# Fitting a minibinder to a bacterial peptidase A2 protein

A proline sits in a surface loop of our target, a bacterial peptidase A2 domain-containing protein, between an acidic helix and a stretch of strand. Our 74-residue minibinder starts with its second and third helices laid across this site.

Target: MELSRVSGRLTGPTGRSERVELLVDTGATLLVIPHDLAERLDVAPLRTQPVVIAGGQRDIWPVGEVRLAVNGQEVTTPCFIAPGGPALLGAVALESLFLAVDPVARRLIPVEGFVG

Starting binder: QTVVEKIVKSVDEMLKEGKKFSPRARKMLNFYAKEVYRRARDVIKNGGEGLEDAELMYNYMKRFFESEKEKAAQ

Nothing here is measured in a lab: the structures are predicted, and each effect is judged by computation. Every mutant is built on, and compared with, the best sequence so far, called the working design. Residues belong to the binder unless marked as the target's.

## Helix 2 and the proline loop

Problem: What happens with K19G/M28F, one swap in helix 1 and one in helix 2?

Solution: The calculation favors it, and it becomes the working design. M28 rests on the target's E39 and P45, while the broader F28 ring also reaches target H35, A38 and V43. Y32 and Y60 gain contact with that histidine too. Position 19 has no steady partner before or after, so F28 is the likelier contributor, though the swaps are not separated.

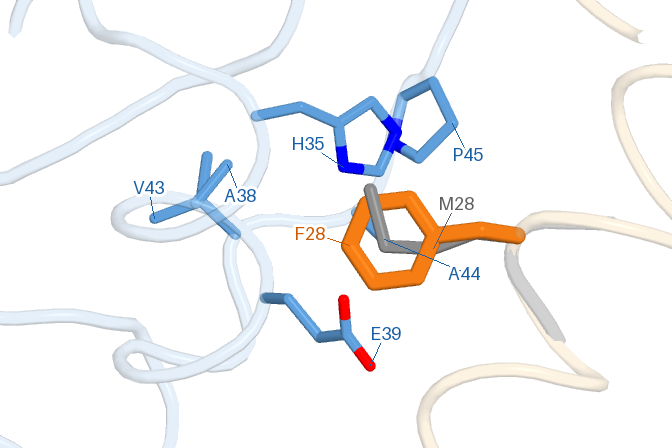
M28F beside target H35, A38, E39, V43 and P45, with the old side chain gray, the new one orange and target residues blue. Throughout, dashed lines are the polar contacts of just the one model drawn; a bond that most other predictions lack is treated as absent in the text.

Problem: How do the smaller helix 2 side chains of F28G/F31L fare?

Solution: They are predicted to diminish binding sharply, and the binder can no longer be placed with confidence. Both original rings cover target P45, with F31 extending along target L46, R47 and T48. Removing them plausibly sacrifices nonpolar packing, and glycine may also loosen the helix.

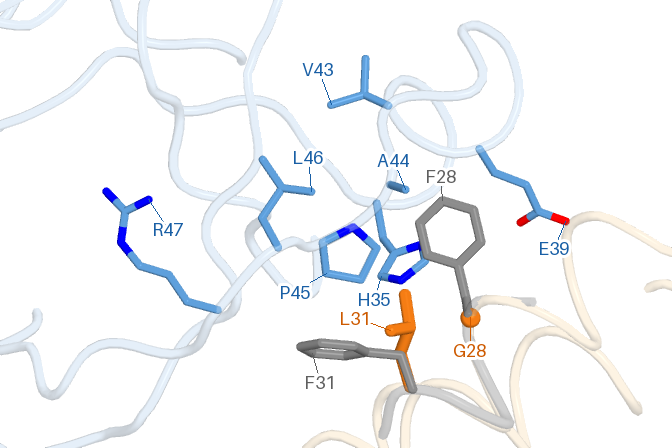
F28G/F31L, laid onto the earlier pose, near target H35, P45, L46 and R47.

Problem: What about F28W/Y32P/L56F, spread over helices 2 and 3?

Solution: This mutant is strongly disfavored by the calculation, with no reliable complex to inspect. In the working design, Y32 hydrogen bonds to target H35, and L56 lies along target R58, D59 and I60. A helix-breaking proline is the natural suspect, but the larger side chains at 28 and 56 could also crowd the interface.

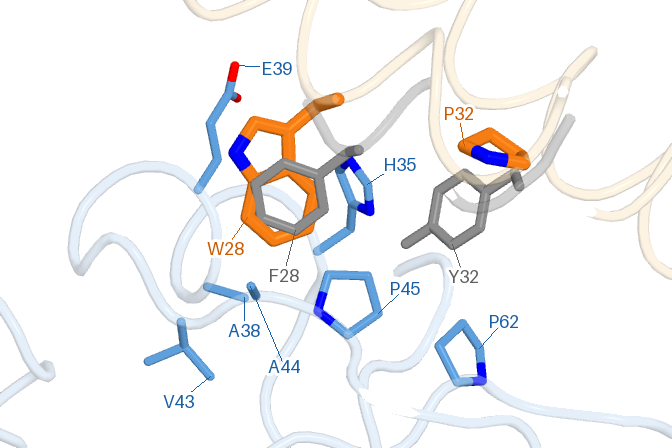
F28W and Y32P with target H35, E39, P45 and P62.

Problem: What does A25H/M57H do by placing a histidine on each contacting helix?

Solution: Predicted binding diminishes. H25 hydrogen bonds to target E39, which alanine only grazed, and H57 to target T48, where methionine rested. Meanwhile F31 and E35 lose their packing against that threonine, as R24 does against target D42. The new bonds may come at the expense of the existing fit.

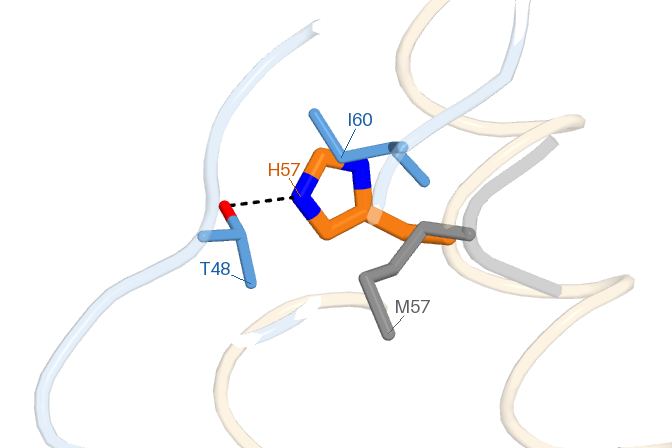
M57H beside target T48 and I60.

Problem: How does Q1E/Y32L, at the chain's start and in helix 2, compare?

Solution: It is predicted to boost binding, so both swaps join the working design. Position 1 makes no lasting contact either way. Y32 touched target H35, P45 and P62, whereas L32 only brushes the last. F28 and F31 now settle onto target P62, though F28 gives up target H35, E39 and V43. Perhaps the smaller leucine makes room for the rings, but the contacts alone do not settle it.

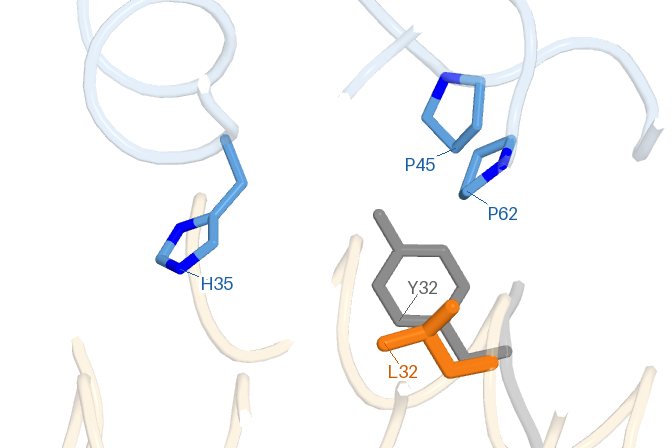
Y32L with target H35, P45 and P62.

## The flanks of the site

Problem: What follows from R24H/E52Y/M57T, which alters both flanks?

Solution: The calculation disfavors it heavily. R24, early in helix 2, forms a salt bridge with target D42, and E52 in helix 3 forms another with target R58. Their replacements still touch the target but make neither bridge. The short T57 also loses most of methionine's contact with target T48 and I60. Any of these losses could matter.

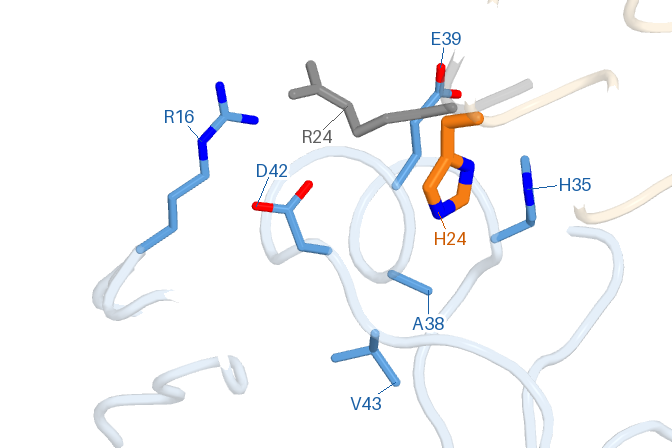
R24H near target R16, E39 and D42.

Problem: Does R39Y/S67D, late in helices 2 and 3, shift the prediction?

Solution: Yes, toward diminished binding. Y39 keeps arginine's hydrogen bond to target T48 and adds contact with target I60. D67 hydrogen bonds to target H35, which serine hardly reached. These gains do not explain the result, although another negative charge near the target's acidic helix may be unwelcome.

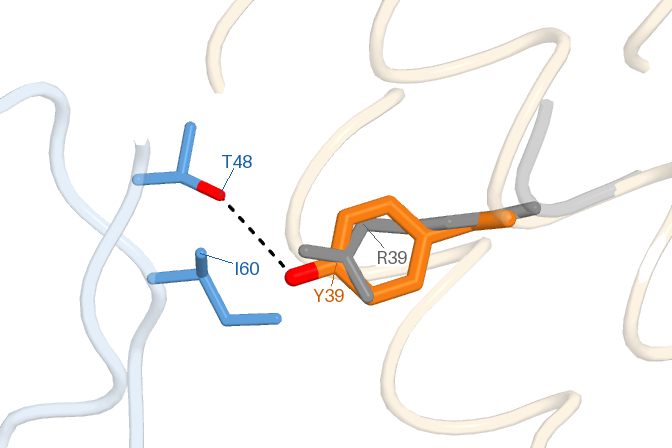
R39Y beside target T48 and I60.

Problem: What is the effect of F64D/S67Q, a turn apart on helix 3?

Solution: The pair is disfavored by the calculation. F64 leans on target H35, but D64 scarcely reaches it, and Q67 merely skims target P83. F28 regains contact with the histidine, apparently without making up for the exchange of a ring for a small acid.

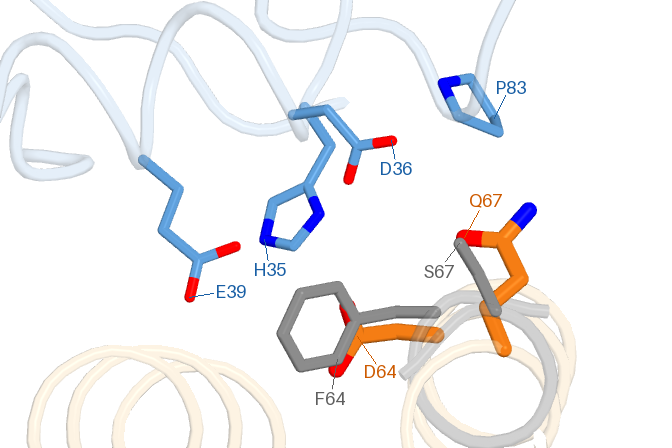
F64D/S67Q with target H35, D36, E39 and P83.

## The central rings and their neighbors

Problem: Where does F28Q/F31A/Y60N, replacing three rings, leave the binder?

Solution: Predicted binding is greatly diminished, and no trustworthy arrangement emerges. In the working design all three rings meet target P62. Y60, on helix 3, also touches target W61, A82 and P83 and hydrogen bonds to the backbone of target I81. Small or polar replacements probably cannot cover this surface, though their individual costs are unknown.

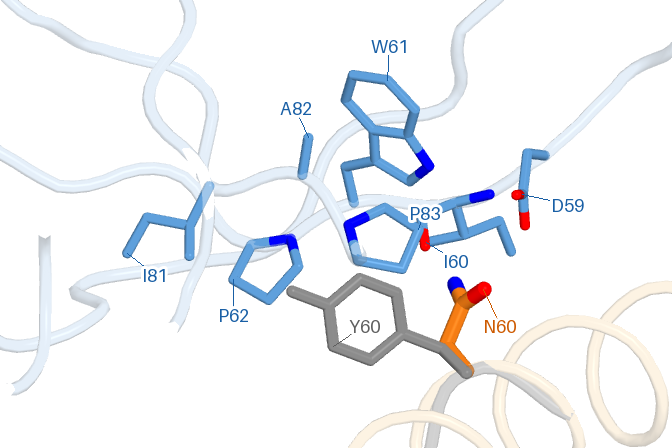
Y60N, laid onto the earlier pose, among target W61, P62, I81, A82 and P83.

Problem: How about R24K/F31L in helix 2, combined with R63V in helix 3?

Solution: The calculation strongly disfavors this mutant and cannot position it reliably. Lysine preserves the charge that pairs with target D42, but leucine lacks the flat face F31 offers target P45 and P62, and valine is much shorter than the arginine touching target P83. Both mutants containing F31L lose a clear placement, which casts suspicion on that swap without isolating it.

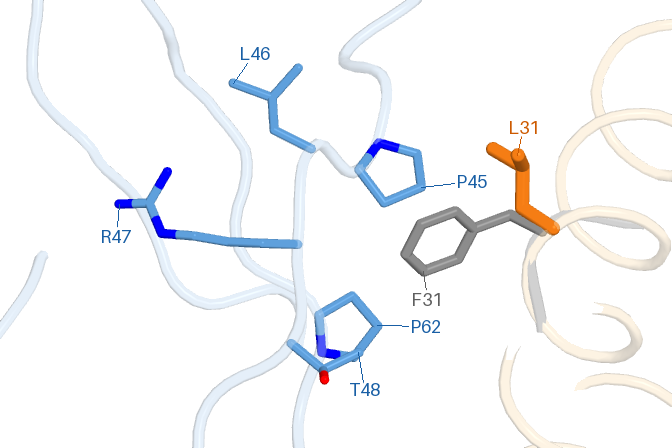
F31L, laid onto the earlier pose, beside target P45, R47, T48 and P62.

Problem: What comes of A25H/F64Y, which adds a polar group to each contacting helix?

Solution: It is predicted to diminish binding. H25 presses against target E39, and Y64 hydrogen bonds to the same glutamate while staying on target H35. K71, however, loses its salt bridge to target E39. The newcomers may be displacing a more useful charged partner.

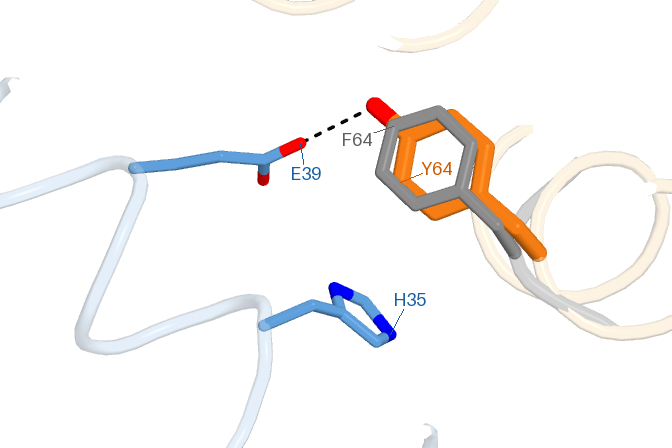
F64Y with target H35 and E39.

Problem: What if helix 2 takes R24E/F31Q?

Solution: Computed binding diminishes steeply. E24 forms a salt bridge with target R16, removing a close pairing of positive charges, but now faces the like charge of target D42. Q31 retains only target P45 from phenylalanine's broad footprint, and F28 slips off target P62. Repulsion and thinner packing are both plausible causes.

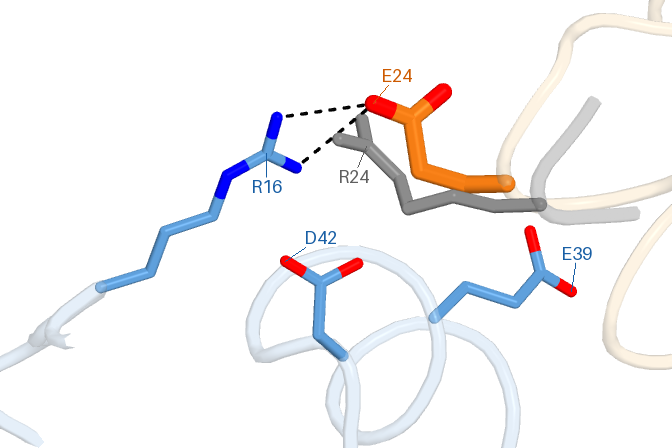
R24E near target R16, E39 and D42.

Problem: How does R39W/Y60F, with a different ring on each contacting helix, turn out?

Solution: It is disfavored by a wide margin in the calculation. F60 preserves tyrosine's packing but, lacking the hydroxyl, loses the hydrogen bond to the backbone of target I81. W39 trades arginine's bond to target T48 for contact with target I60. The Y60 hydroxyl may be an anchor, although the tryptophan could share the blame.

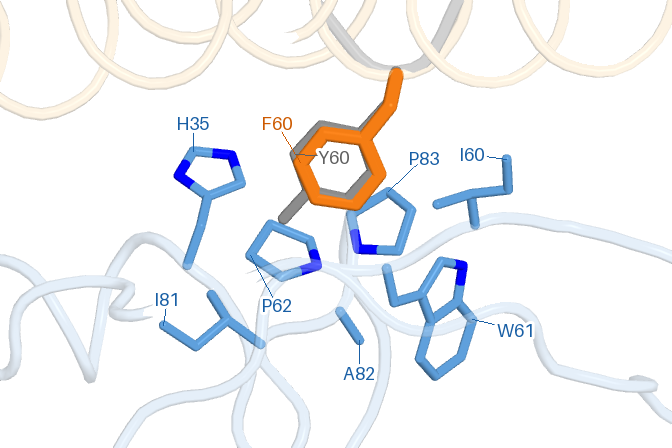
Y60F among target W61, P62, I81, A82 and P83.

## From the target's strands to its acidic helix

Problem: What does the calculation make of R24F/L56N?

Solution: It disfavors the pair. F24 spreads over target E39, D42, V43 and A44 but cannot make arginine's salt bridge or backbone hydrogen bond. N56 bonds to the backbone of target R58, yet keeps only target D59 from leucine's packing, and D53 also leaves target I60. Uncovering that nonpolar isoleucine may be part of the cost.

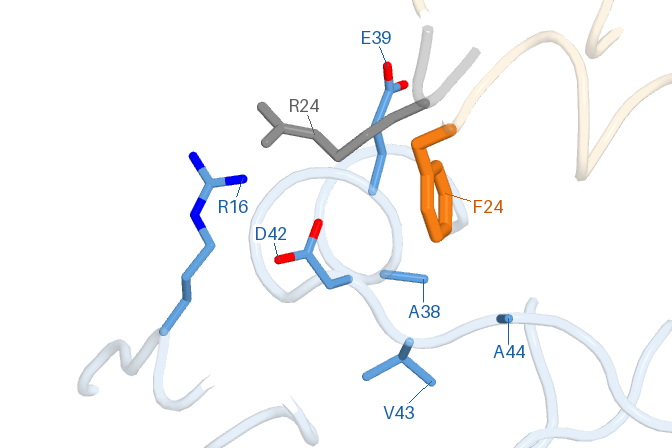
R24F beside target E39, D42, V43 and A44.

Problem: And F31Y/S67M, which enlarges a side chain on each contacting helix?

Solution: Binding is predicted to diminish. M67 reaches target H35 and P83, but Y31 loses phenylalanine's contacts with target R47 and P62, and M57 comes off target T48. The extra hydroxyl may shift the ring from its seat, though the methionine cannot be cleared.

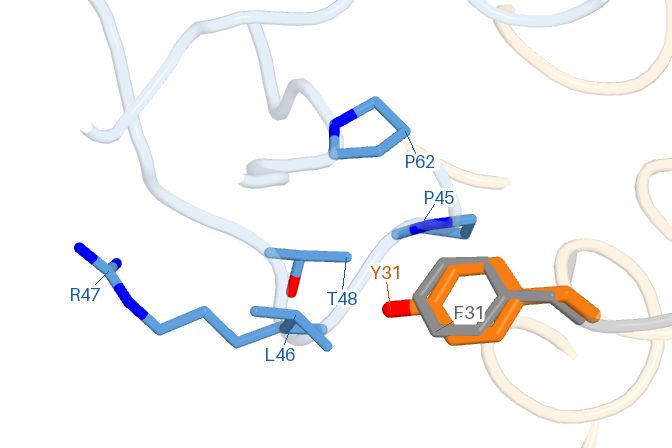
F31Y with target P45, R47, T48 and P62.

Problem: What results from F28Y/D53Y/S67N, across helices 2 and 3?

Solution: Predicted binding is much diminished. Y53 abandons aspartate's salt bridge to target R58 and touches target P50 instead, while both it and L56 lose target I60. Y28 exchanges target P62 for I81. N67 adds hydrogen bonds to target H35 and D36, seemingly too little to offset the disturbance along the strands.

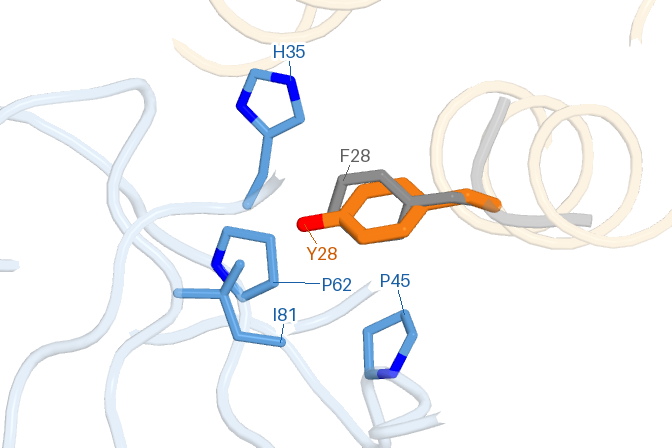
F28Y near target H35, P45, P62 and I81.

Problem: How does F28M/E68Y fare, restoring the original methionine and changing the far end of helix 3?

Solution: The calculation disfavors it. M28 touches target P45 and I81 but misses target P62. Y68 removes an acid from beside target D36 and E39 and hydrogen bonds to the latter, while K71 loses its salt bridge there. As with Y64, a neutral partner may be a poor substitute for a charged one.

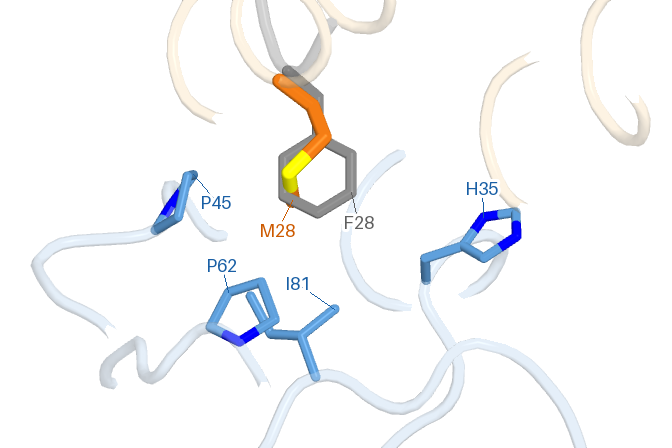
F28M with target H35, P45, P62 and I81.

Problem: What happens with R24Y/M61F/E68K, one swap in helix 2 and two in helix 3?

Solution: This mutant is predicted to boost binding and becomes the working design. Where E68 faced like charges, K68 forms salt bridges with target D36 and E39 and a hydrogen bond with target H35. Y24 gives up arginine's salt bridge but covers target A38, E39, D42 and V43, bonding to the valine's backbone. Position 61 has no steady target contact in either form, and F31 loses target P62. The charge reversal is an appealing explanation, but no swap is tested alone.

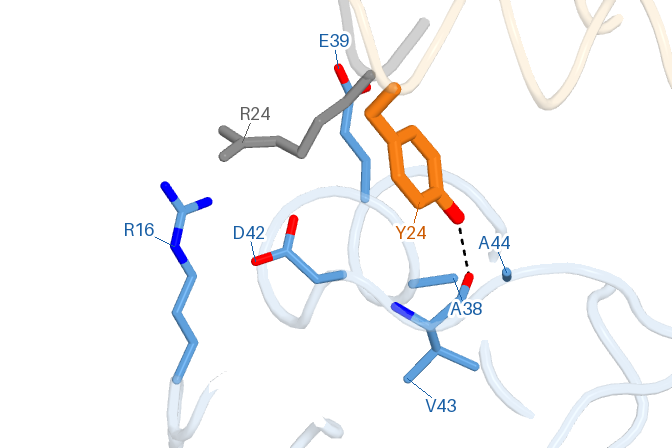
R24Y beside target A38, E39, D42 and V43.

## The whole interface

That mutant is the best overall, and the calculation favors it greatly over the start. It carries Q1E/K19G/R24Y/M28F/Y32L/M61F/E68K.

Final binder: ETVVEKIVKSVDEMLKEGGKFSPYARKFLNFLAKEVYRRARDVIKNGGEGLEDAELMYNYFKRFFESKKEKAAQ

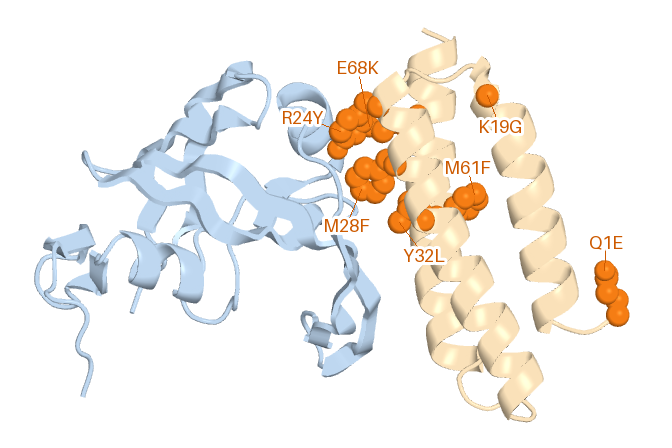
The final complex, with the target pale blue, the binder pale orange and side chains that differ from the start as orange spheres.

What does this target want? Every mutant combines swaps, so preferences at single positions are inferences. The predictions favor an aromatic center, with phenylalanines at 28 and 31 over the target's P45 and a tyrosine at 60 that covers target P62 and bonds to the backbone of target I81. Beside them, leucine is favored at 32. Along the strands, the favored designs keep nonpolar L56 and M57 against target I60, and acidic E52 and D53 paired with target R58.

At the target's acidic helix, the predictions favor lysines at 68 and 71, with F64 against target H35. Position 24 takes arginine or tyrosine in the favored designs, each able to combine packing with a hydrogen bond to the target's backbone.

The predictions argue against shrinking the central rings, adding or removing their hydroxyls, putting glycine or proline within helix 2, and facing the target's acids with more acids. They also give little reward for a new hydrogen bond in itself: many disfavored mutants gain one while losing packing or a salt bridge elsewhere.